# Nanobody substitutions against an HPt domain-containing protein

The target is an HPt domain-containing protein from Pseudomonadota: MARGEETNPVHSGGIEPALAFALADGMVELTRMLSDLAFDLASDPATLRRHMHGLQAVDRITQAQLAMAEVLRSADSSEARLAAITLDGLAQDLATKLHGYRNVPVSDQN

The starting binder is a nanobody, numbered sequentially along its chain: QVQLQESGGGLVQTGGSLRLSCKASGRTFSIFVTAWSRQAPGKQREFVASILVSFDVTYYSGSVKGRFTVSRDNAKETVYLQMNDLKPEDSAVYYCAAIGSGSVIEDIDEYDYWGRGTQVTVSS

Here is the predicted structure of the unmutated complex.
């Protein structure tokens, strides 16, 4: 249990805004690197045929990373940020994780 | 559910050009591949071209390579087929098709979603 809240605002959300934008930029760069790799591999038909499932996974990873970068850049509430994610599986997964961190599972005891 | 709608077909003279559109609508989470196929009367449906949408990787049948170009506009959820230097043998109903995962790109029998088709007629 916290012994008392620090009266000094520790930065709402726990992350300095400048750091959040820097992290979002980093995620976009990682996405670009993965997309370049996927393009090179998929341009060879034999490689694409052999590794279709892996390339599909890269596609899902890059889309998820871009969506999360947009969340980091947003000034909206956490709920509005998650509601804007169009990848339904990602939105649901992030909402579940957010609920877990805000509410220790014990809190579901009614 | 993905619904696909082709447009842009019509009558054109030999040597002319057309651009077909395939718009995806409904609730879509991810389309990995969009492909174009065509079927002329009395013939089997054949692969024309495809695109891995997120990576912009394209494939073409030998009969259209160099004349047709597939492209995409993700903001509009649309894939295009630019057809140049059209020939009478290109006359067919053109279909777009899409898959979400795991299929061989050139095997049109493995595509999950199909449009209703658009007629292209190339006159002599």
């Amino acid at each position: 249990m916290a012994r008392g809240e620090e009266t000094n605002p520790v930065h709402s959300g726990g992350i300095e805004p400048a750091l959040a934008f820097a992290l979002a930029d980093g995620m976009v760069e990682l996405t670009r690197m993965l997309s370049d790799l996927a393009f090179d591999l998929a341009s060879d038909p034999a490689t694409l045929r052999r590794h279709m499932h892996g390339l599909q996974a890269v596609d899902r990873i890059t889309q998820a990373q871009l969506a999360m970068a947009e969340v980091l850049r947003s000034a909206d509430s956490s709920e509005a940020r998650l509601a804007a994610i169009t990848l339904d599986g990602l939105a649901q997964d992030l909402a579940t994780k957010l609920h877990g961190y805000r509410n220790v599972p014990v809190s579901d005891q009614n | 559910q993905v619904q696909l709608q082709e447009s842009g077909g019509g009558l054109v003279q030999t040597g002319g050009s057309l651009r077909l559109s395939c718009k995806a609508s409904g609730r879509t989470f991810s389309i990995f591949v969009t492909a174009w196929s065509r079927q002329a009367p009395g013939k089997q449906r054949e692969f024309v071209a495809s695109i891995l949408v997120s990576f912009d990787v394209t494939y073409y049948s030998g009969s259209v390579k160099g004349r047709f170009t597939v492209s995409r506009d993700n903001a509009k959820e649309t894939v295009y087929l630019q057809m140049n230097d059209l020939k009478p043998e290109d006359s067919a109903v053109y279909y777009c098709a899409a898959i979400g995962s795991g299929s061989v790109i050139e095997d049109i029998d493995e595509y999950d979603y199909w449009g209703r088709g658009t007629q292209v007629t190339v006159s002599s």

All structures and binding outcomes here are computed predictions, not measurements.

## Trial 1: F32->E

What does F32->E do in the binder's CDR1? It is expected to reduce affinity. Neither the starting design nor the variant can be placed reliably on the target, so contacts cannot explain the change. The starting design remains the baseline.

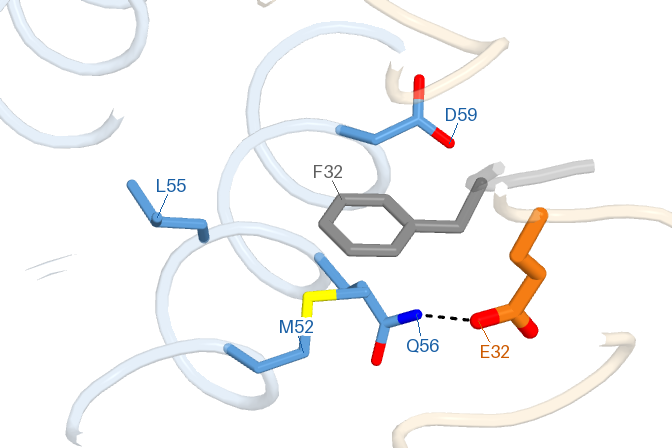
F32->E near target M52, L55, Q56 and D59, with the old side chain gray, the new one orange and target residues blue. The close-ups each come from a single predicted structure, whose polar contacts are dashed; the discussion ignores those that don't recur across predictions.

## Trial 2: F55->I

How does the binder respond to F55->I in CDR2? Predicted affinity decreases. A branched aliphatic side chain replaces an aromatic ring, but with both binding modes uncertain, no contact can be blamed. The baseline stays.

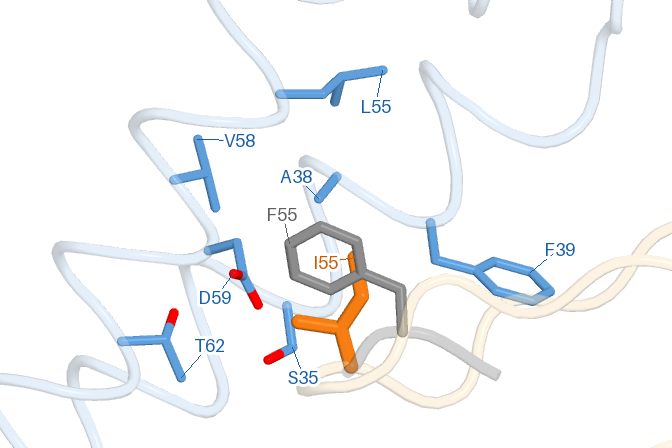
F55->I with target S35, A38, F39, V58 and D59.

## Trial 3: S30->K/G102->D

What follows from S30->K/G102->D, which adds charges to CDR1 and CDR3? Predicted affinity increases greatly, and a well-defined complex appears. Binder K30 rests against target Q63 and L87, while binder D102 hydrogen-bonds to the backbone of target D88. These contacts may anchor the two loops, though neither substitution can be credited alone. Both enter the baseline.

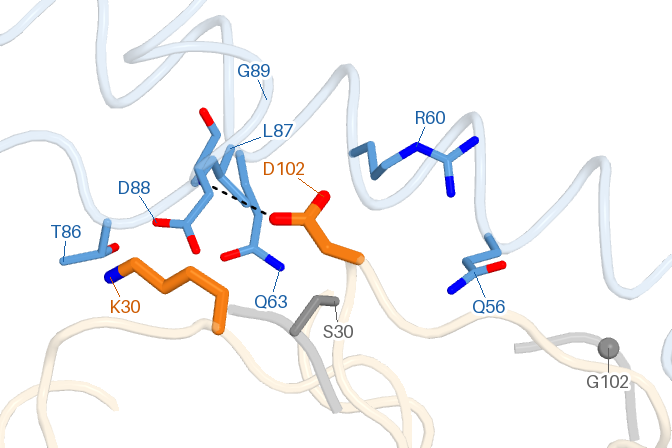
S30->K/G102->D with target Q63, T86, L87 and D88.

## Trial 4: F29->S/S101->H

How does F29->S/S101->H, in CDR1 and CDR3, fare? It is computed to be strongly unfavorable, and the binding mode becomes uncertain. In the baseline, binder F29 only grazes target T86. Binder S101 hydrogen-bonds to target D59 and Q63, and through its backbone to Q56 and R60. A bulky histidine might disrupt that network, but the lost phenylalanine could also matter. Neither is kept.

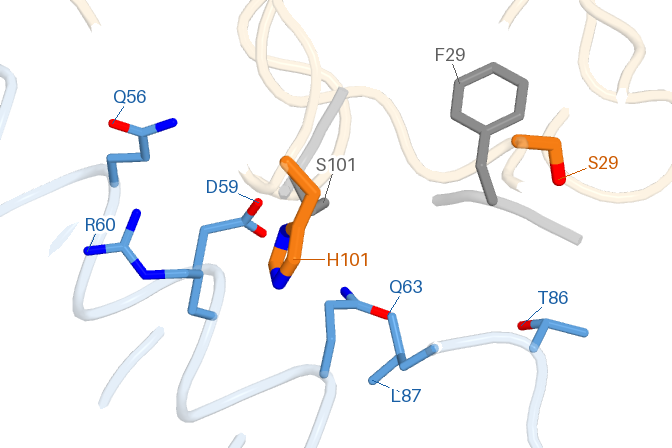
F29->S/S101->H with target Q56, D59, R60, Q63 and T86.

## Trial 5: F32->Q

What is the effect of F32->Q in CDR1? It is expected to reduce affinity sharply. The baseline's ring lies against target L55, Q56 and D59, whereas the variant has no dependable placement. A flexible, polar glutamine probably covers this helical surface less well, so F32 stays.

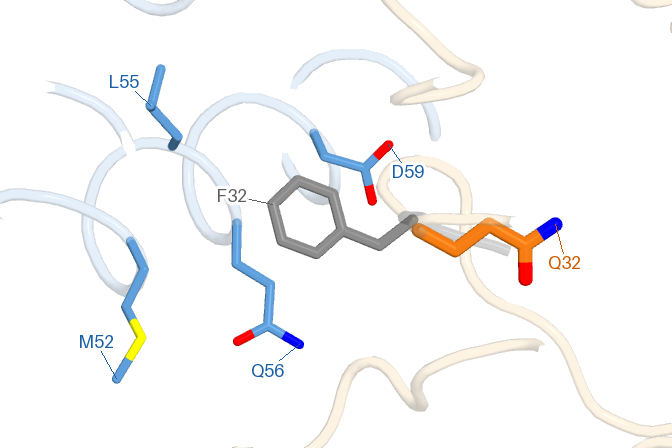
F32->Q, laid onto the earlier design's pose, with target M52, L55, Q56 and D59.

## Trial 6: S54->L/F55->L

What happens with adjacent CDR2 leucines, S54->L/F55->L? Predicted affinity decreases steeply, leaving no well-defined complex. In the baseline, binder S54 hydrogen-bonds to target D59, and binder F55 contacts target S35, A38, V58 and D59. A leucine side chain cannot replace the serine's bond, which may contribute, but the pair does not separate the effects. It is discarded.

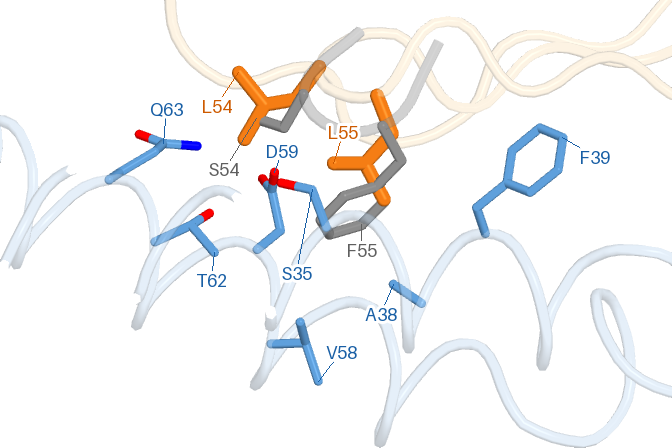
S54->L/F55->L with target S35, A38, V58 and D59.

## Trial 7: V57->R

How does V57->R in CDR2 affect this baseline? It is computed to be highly unfavorable. Binder V57 sits against target F39 and A42, a nonpolar patch, and with arginine the model no longer settles on a binding mode. The contacts do not show why this design fails to accommodate the longer side chain. The baseline is unchanged.

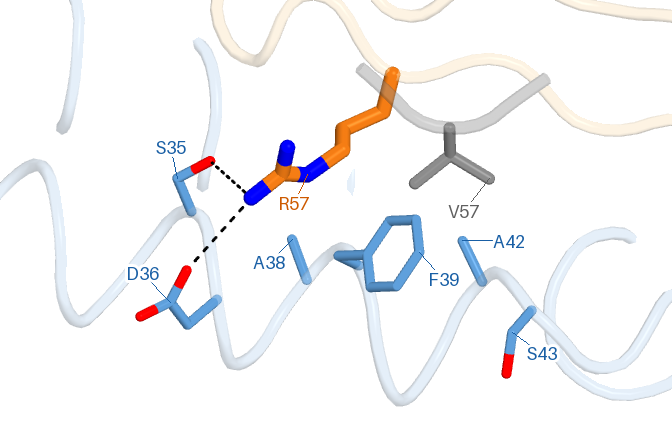
V57->R with target F39, A42 and S43.

## Trial 8: S54->R

What does S54->R bring to CDR2? It is expected to enhance affinity. The serine's hydrogen bond to target D59 becomes a salt bridge, and the arginine also lies against target Q63. Charge pairing and the extra contact plausibly explain the gain. R54 joins the baseline.

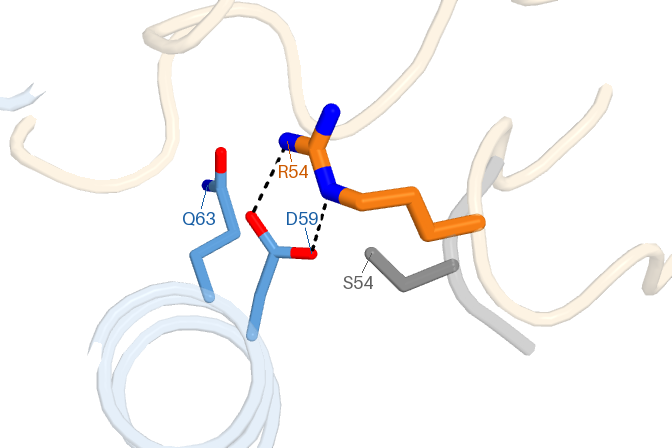
S54->R with target D59 and Q63.

## Trial 9: F55->H

How does exchanging CDR2 rings with F55->H turn out? Predicted affinity decreases greatly. The histidine hydrogen-bonds to target S35 and D59, keeps contact with S35 and A38, and reaches T62, but loses the phenylalanine's packing against V58 and D59. The new bonds may not repay the cost of removing water from a polar ring on this partly nonpolar surface. The baseline keeps F55.

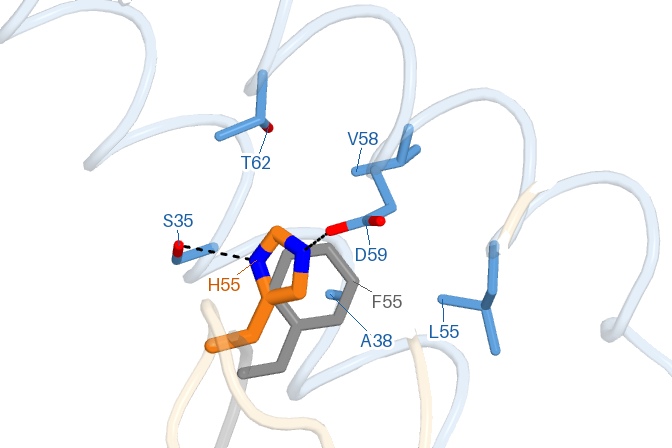
F55->H with target S35, A38, V58, D59 and T62.

## Trial 10: Y59->D

What comes of Y59->D in CDR2? It is computed to be unfavorable. The binder's tyrosine hydrogen-bonds to the backbone of target A42 and covers P45 and L48; the aspartate retains only P45, probably because it lacks the reach and broad surface.

Elsewhere, binder F32, L52 and I105 gain contacts with target M52, L55 and H53, respectively, while binder I108 leaves target L48. These shifts apparently do not compensate, and Y59 stays.

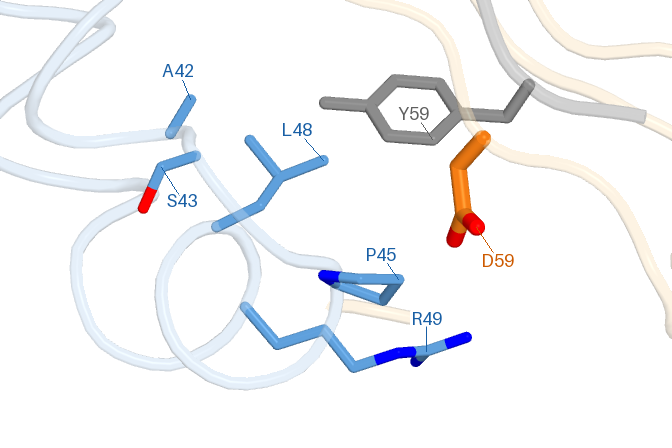
Y59->D with target A42, P45 and L48.

## Trial 11: F32->L

What does the aliphatic substitution F32->L do in CDR1? It is expected to reduce affinity. Leucine still meets target Q56 and D59 but no longer reaches target L55. Binder F29 and Y59 gain contacts with target D88 and D44, respectively, while binder S101 loses its backbone bond to target R60 and binder I108 leaves target M52. Together with the polar variants, this suggests that both ring shape and hydrophobicity matter. F32 is retained.

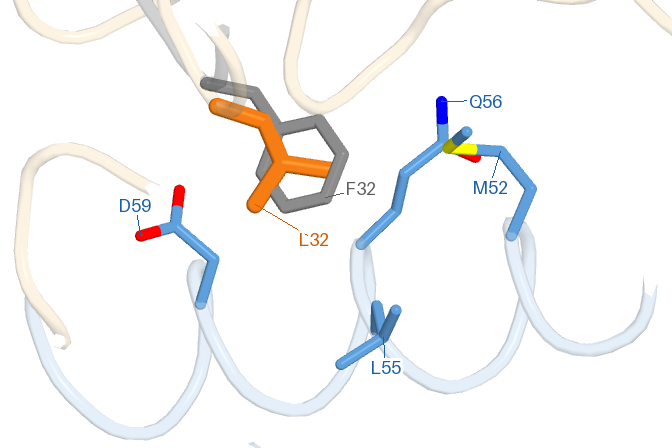
F32->L with target M52, L55, Q56 and D59.

## Trial 12: F29->L

And the same exchange at another CDR1 site, F29->L? Predicted affinity is essentially unchanged. Binder F29 now contacts target T86 and L87 and makes a backbone hydrogen bond to Q63. Leucine holds no lasting contact, although binder R54 gains one with target T62. The contacts do not readily explain so little change. The baseline keeps F29.

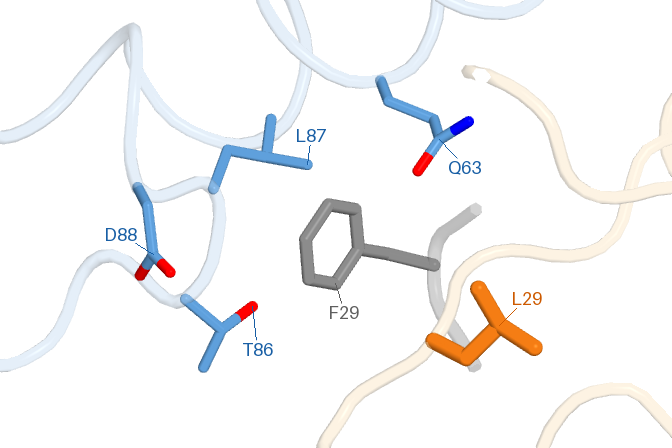
F29->L with target Q63, T86, L87 and D88.

## Trial 13: R54->L/F55->L/I105->T

How does R54->L/F55->L/I105->T, spanning CDR2 and CDR3, fare? It is computed to be strongly unfavorable, with no reliable placement. The substitutions remove binder R54's salt bridge to target D59, the binder ring beside target S35, A38 and V58, and an isoleucine that only brushes target M52 and H53. As in trial 6, leaving target D59 without a polar partner at binder position 54 is a plausible but unisolated cause. None is kept.

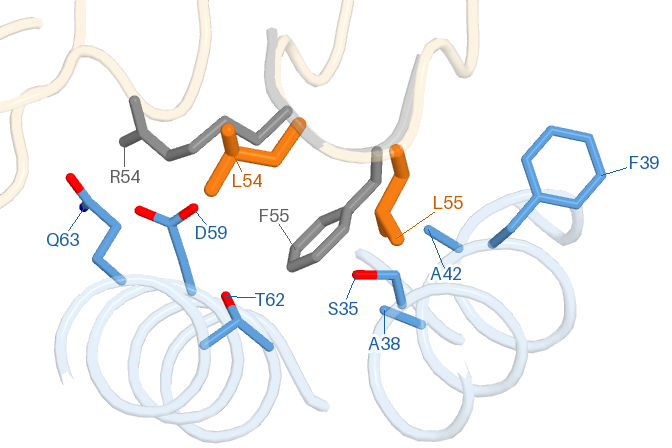
R54->L/F55->L from this trial, laid onto the earlier design's pose, with target S35, A38, D59 and Q63.

## Trial 14: S101->N

What is the effect of S101->N in CDR3? Predicted affinity increases. In this baseline, the serine offers only a backbone hydrogen bond to target R60. Asparagine keeps it, adds a hydrogen bond to target D59, and nestles against both residues. The compact amide seems to suit this polar site, even though binder D109 loses its salt bridge to target R49. N101 enters the baseline.

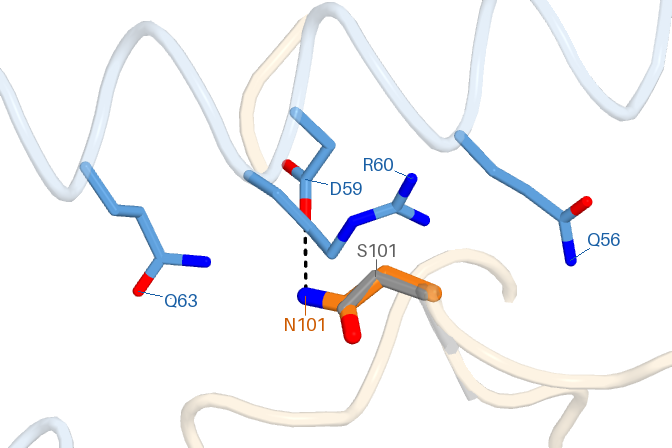
S101->N with target Q56, D59, R60 and Q63.

## Trial 15: F32->Y/F55->L/I108->L

What happens when F32->Y/F55->L/I108->L alters all three CDRs? It is expected to reduce affinity greatly, and the binding mode becomes uncertain. In the baseline, binder F32 contacts target L48, L55, Q56 and D59, binder F55 covers the patch around target A38, and binder I108 meets target L48. Tyrosine's hydroxyl might fit poorly at position 32, but either leucine could contribute. The baseline stands.

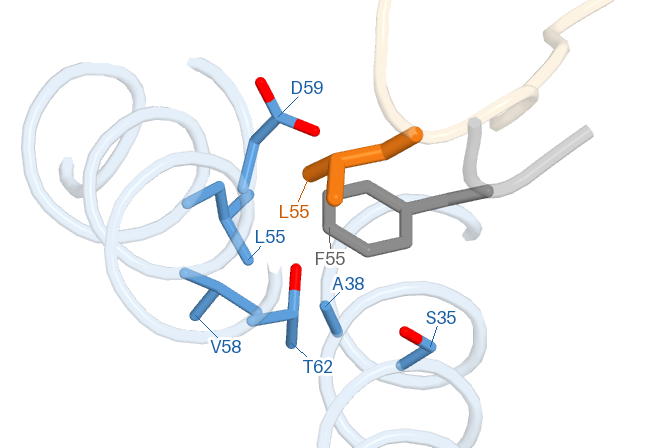
F55->L from this trial, with target S35, A38, V58 and D59.

## Trial 16: F29->Y/F55->L/V57->R

What results from F29->Y/F55->L/V57->R, across CDR1 and CDR2? It is expected to enhance affinity. Binder Y29 preserves the contacts with target Q63, T86 and L87 and adds a hydrogen bond to D88. Binder L55 keeps target S35 and A38 but gives up V58 and D59. Binder R57 retains the valine's contacts with target F39 and A42, hydrogen-bonds to their backbones and reaches S43. Binder Y59 also gains contact with target D44.

The added hydrogen bonds may outweigh the lost packing, though no substitution is isolated. V57->R alone is computed to be highly unfavorable on trial 7's baseline, so its effect seems to depend on the surrounding residues. All three are carried forward.

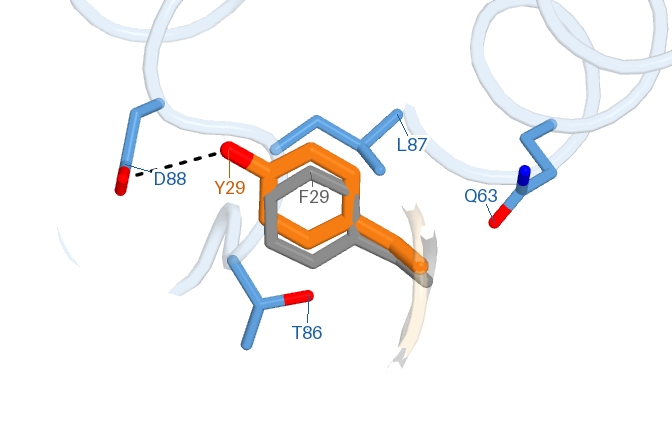
F29->Y from this trial, with target Q63, T86, L87 and D88.

## Trial 17: I31->K

What does I31->K do in CDR1? Predicted affinity decreases sharply, and the complex is no longer well defined. Binder I31 makes only glancing contact with target D59, so the contacts do not explain the loss. The isoleucine may instead support the loop's shape. The baseline stays.

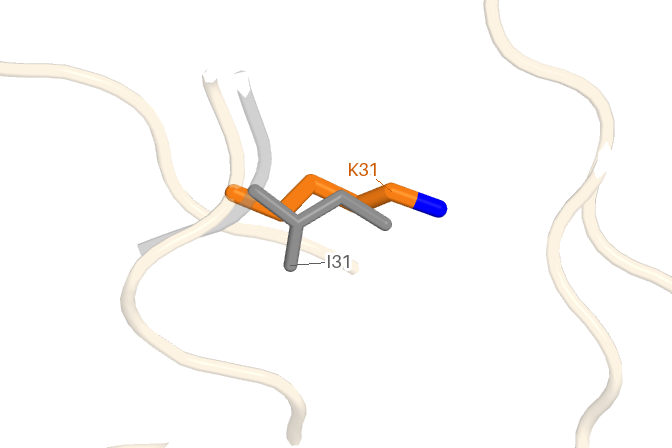
I31->K, laid onto the earlier design's pose, with no target residue close enough to be drawn.

## The resulting design

The best design comes from trial 16. It carries F29->Y/S30->K/S54->R/F55->L/V57->R/S101->N/G102->D and has a confidently modelled interface, with predicted affinity far above that of the start.

Its sequence is: QVQLQESGGGLVQTGGSLRLSCKASGRTYKIFVTAWSRQAPGKQREFVASILVRLDRTYYSGSVKGRFTVSRDNAKETVYLQMNDLKPEDSAVYYCAAIGNDSVIEDIDEYDYWGRGTQVTVSS

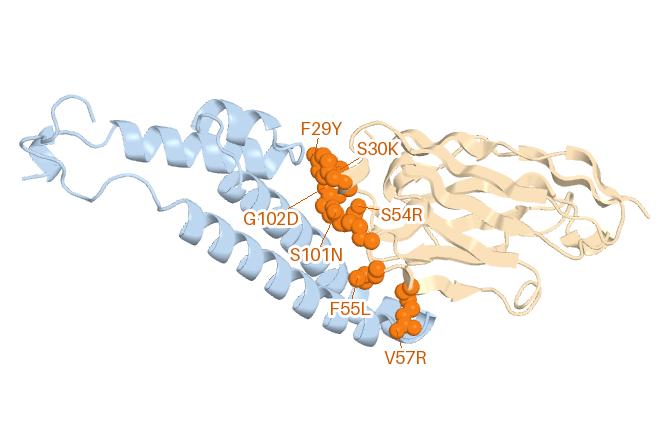
The whole final complex, with the target pale blue, the binder pale orange and side chains that differ from the start as orange spheres.

## What this target wants from a binder

The predictions favor polar partners around target D59: binder R54 for a salt bridge, and binder N101 for hydrogen bonds to D59 and R60. The backbone of binder G100 adds a bond to target Q56.

Along the neighboring helical surface, they favor aromatic coverage. Binder F32 lies across target M52, L55, Q56 and D59, while binder Y59 covers target D44, P45 and L48 and bonds to the A42 backbone. Binder L52 also meets target L48. Near target S35 and A38, binder position 55 suits phenylalanine, or leucine when accompanied by Y29 and R57. In that combination, binder R57 engages the backbone of target F39 and A42.

Around target T86, L87 and D88, binder Y29 supplies packing and a hydrogen bond, and binder R27 forms a salt bridge with D88. The binder pair K30/D102 first establishes a defined binding mode, although its initial contacts are not among those holding the final model.

The predictions disfavor glutamate, glutamine or leucine at binder position 32, histidine or isoleucine at 55, aspartate at 59, lysine at 31, and the tested combinations with leucine at 54. They favor adding hydrogen bonds and charge pairs while preserving the nonpolar core, with each substitution judged alongside its neighbors.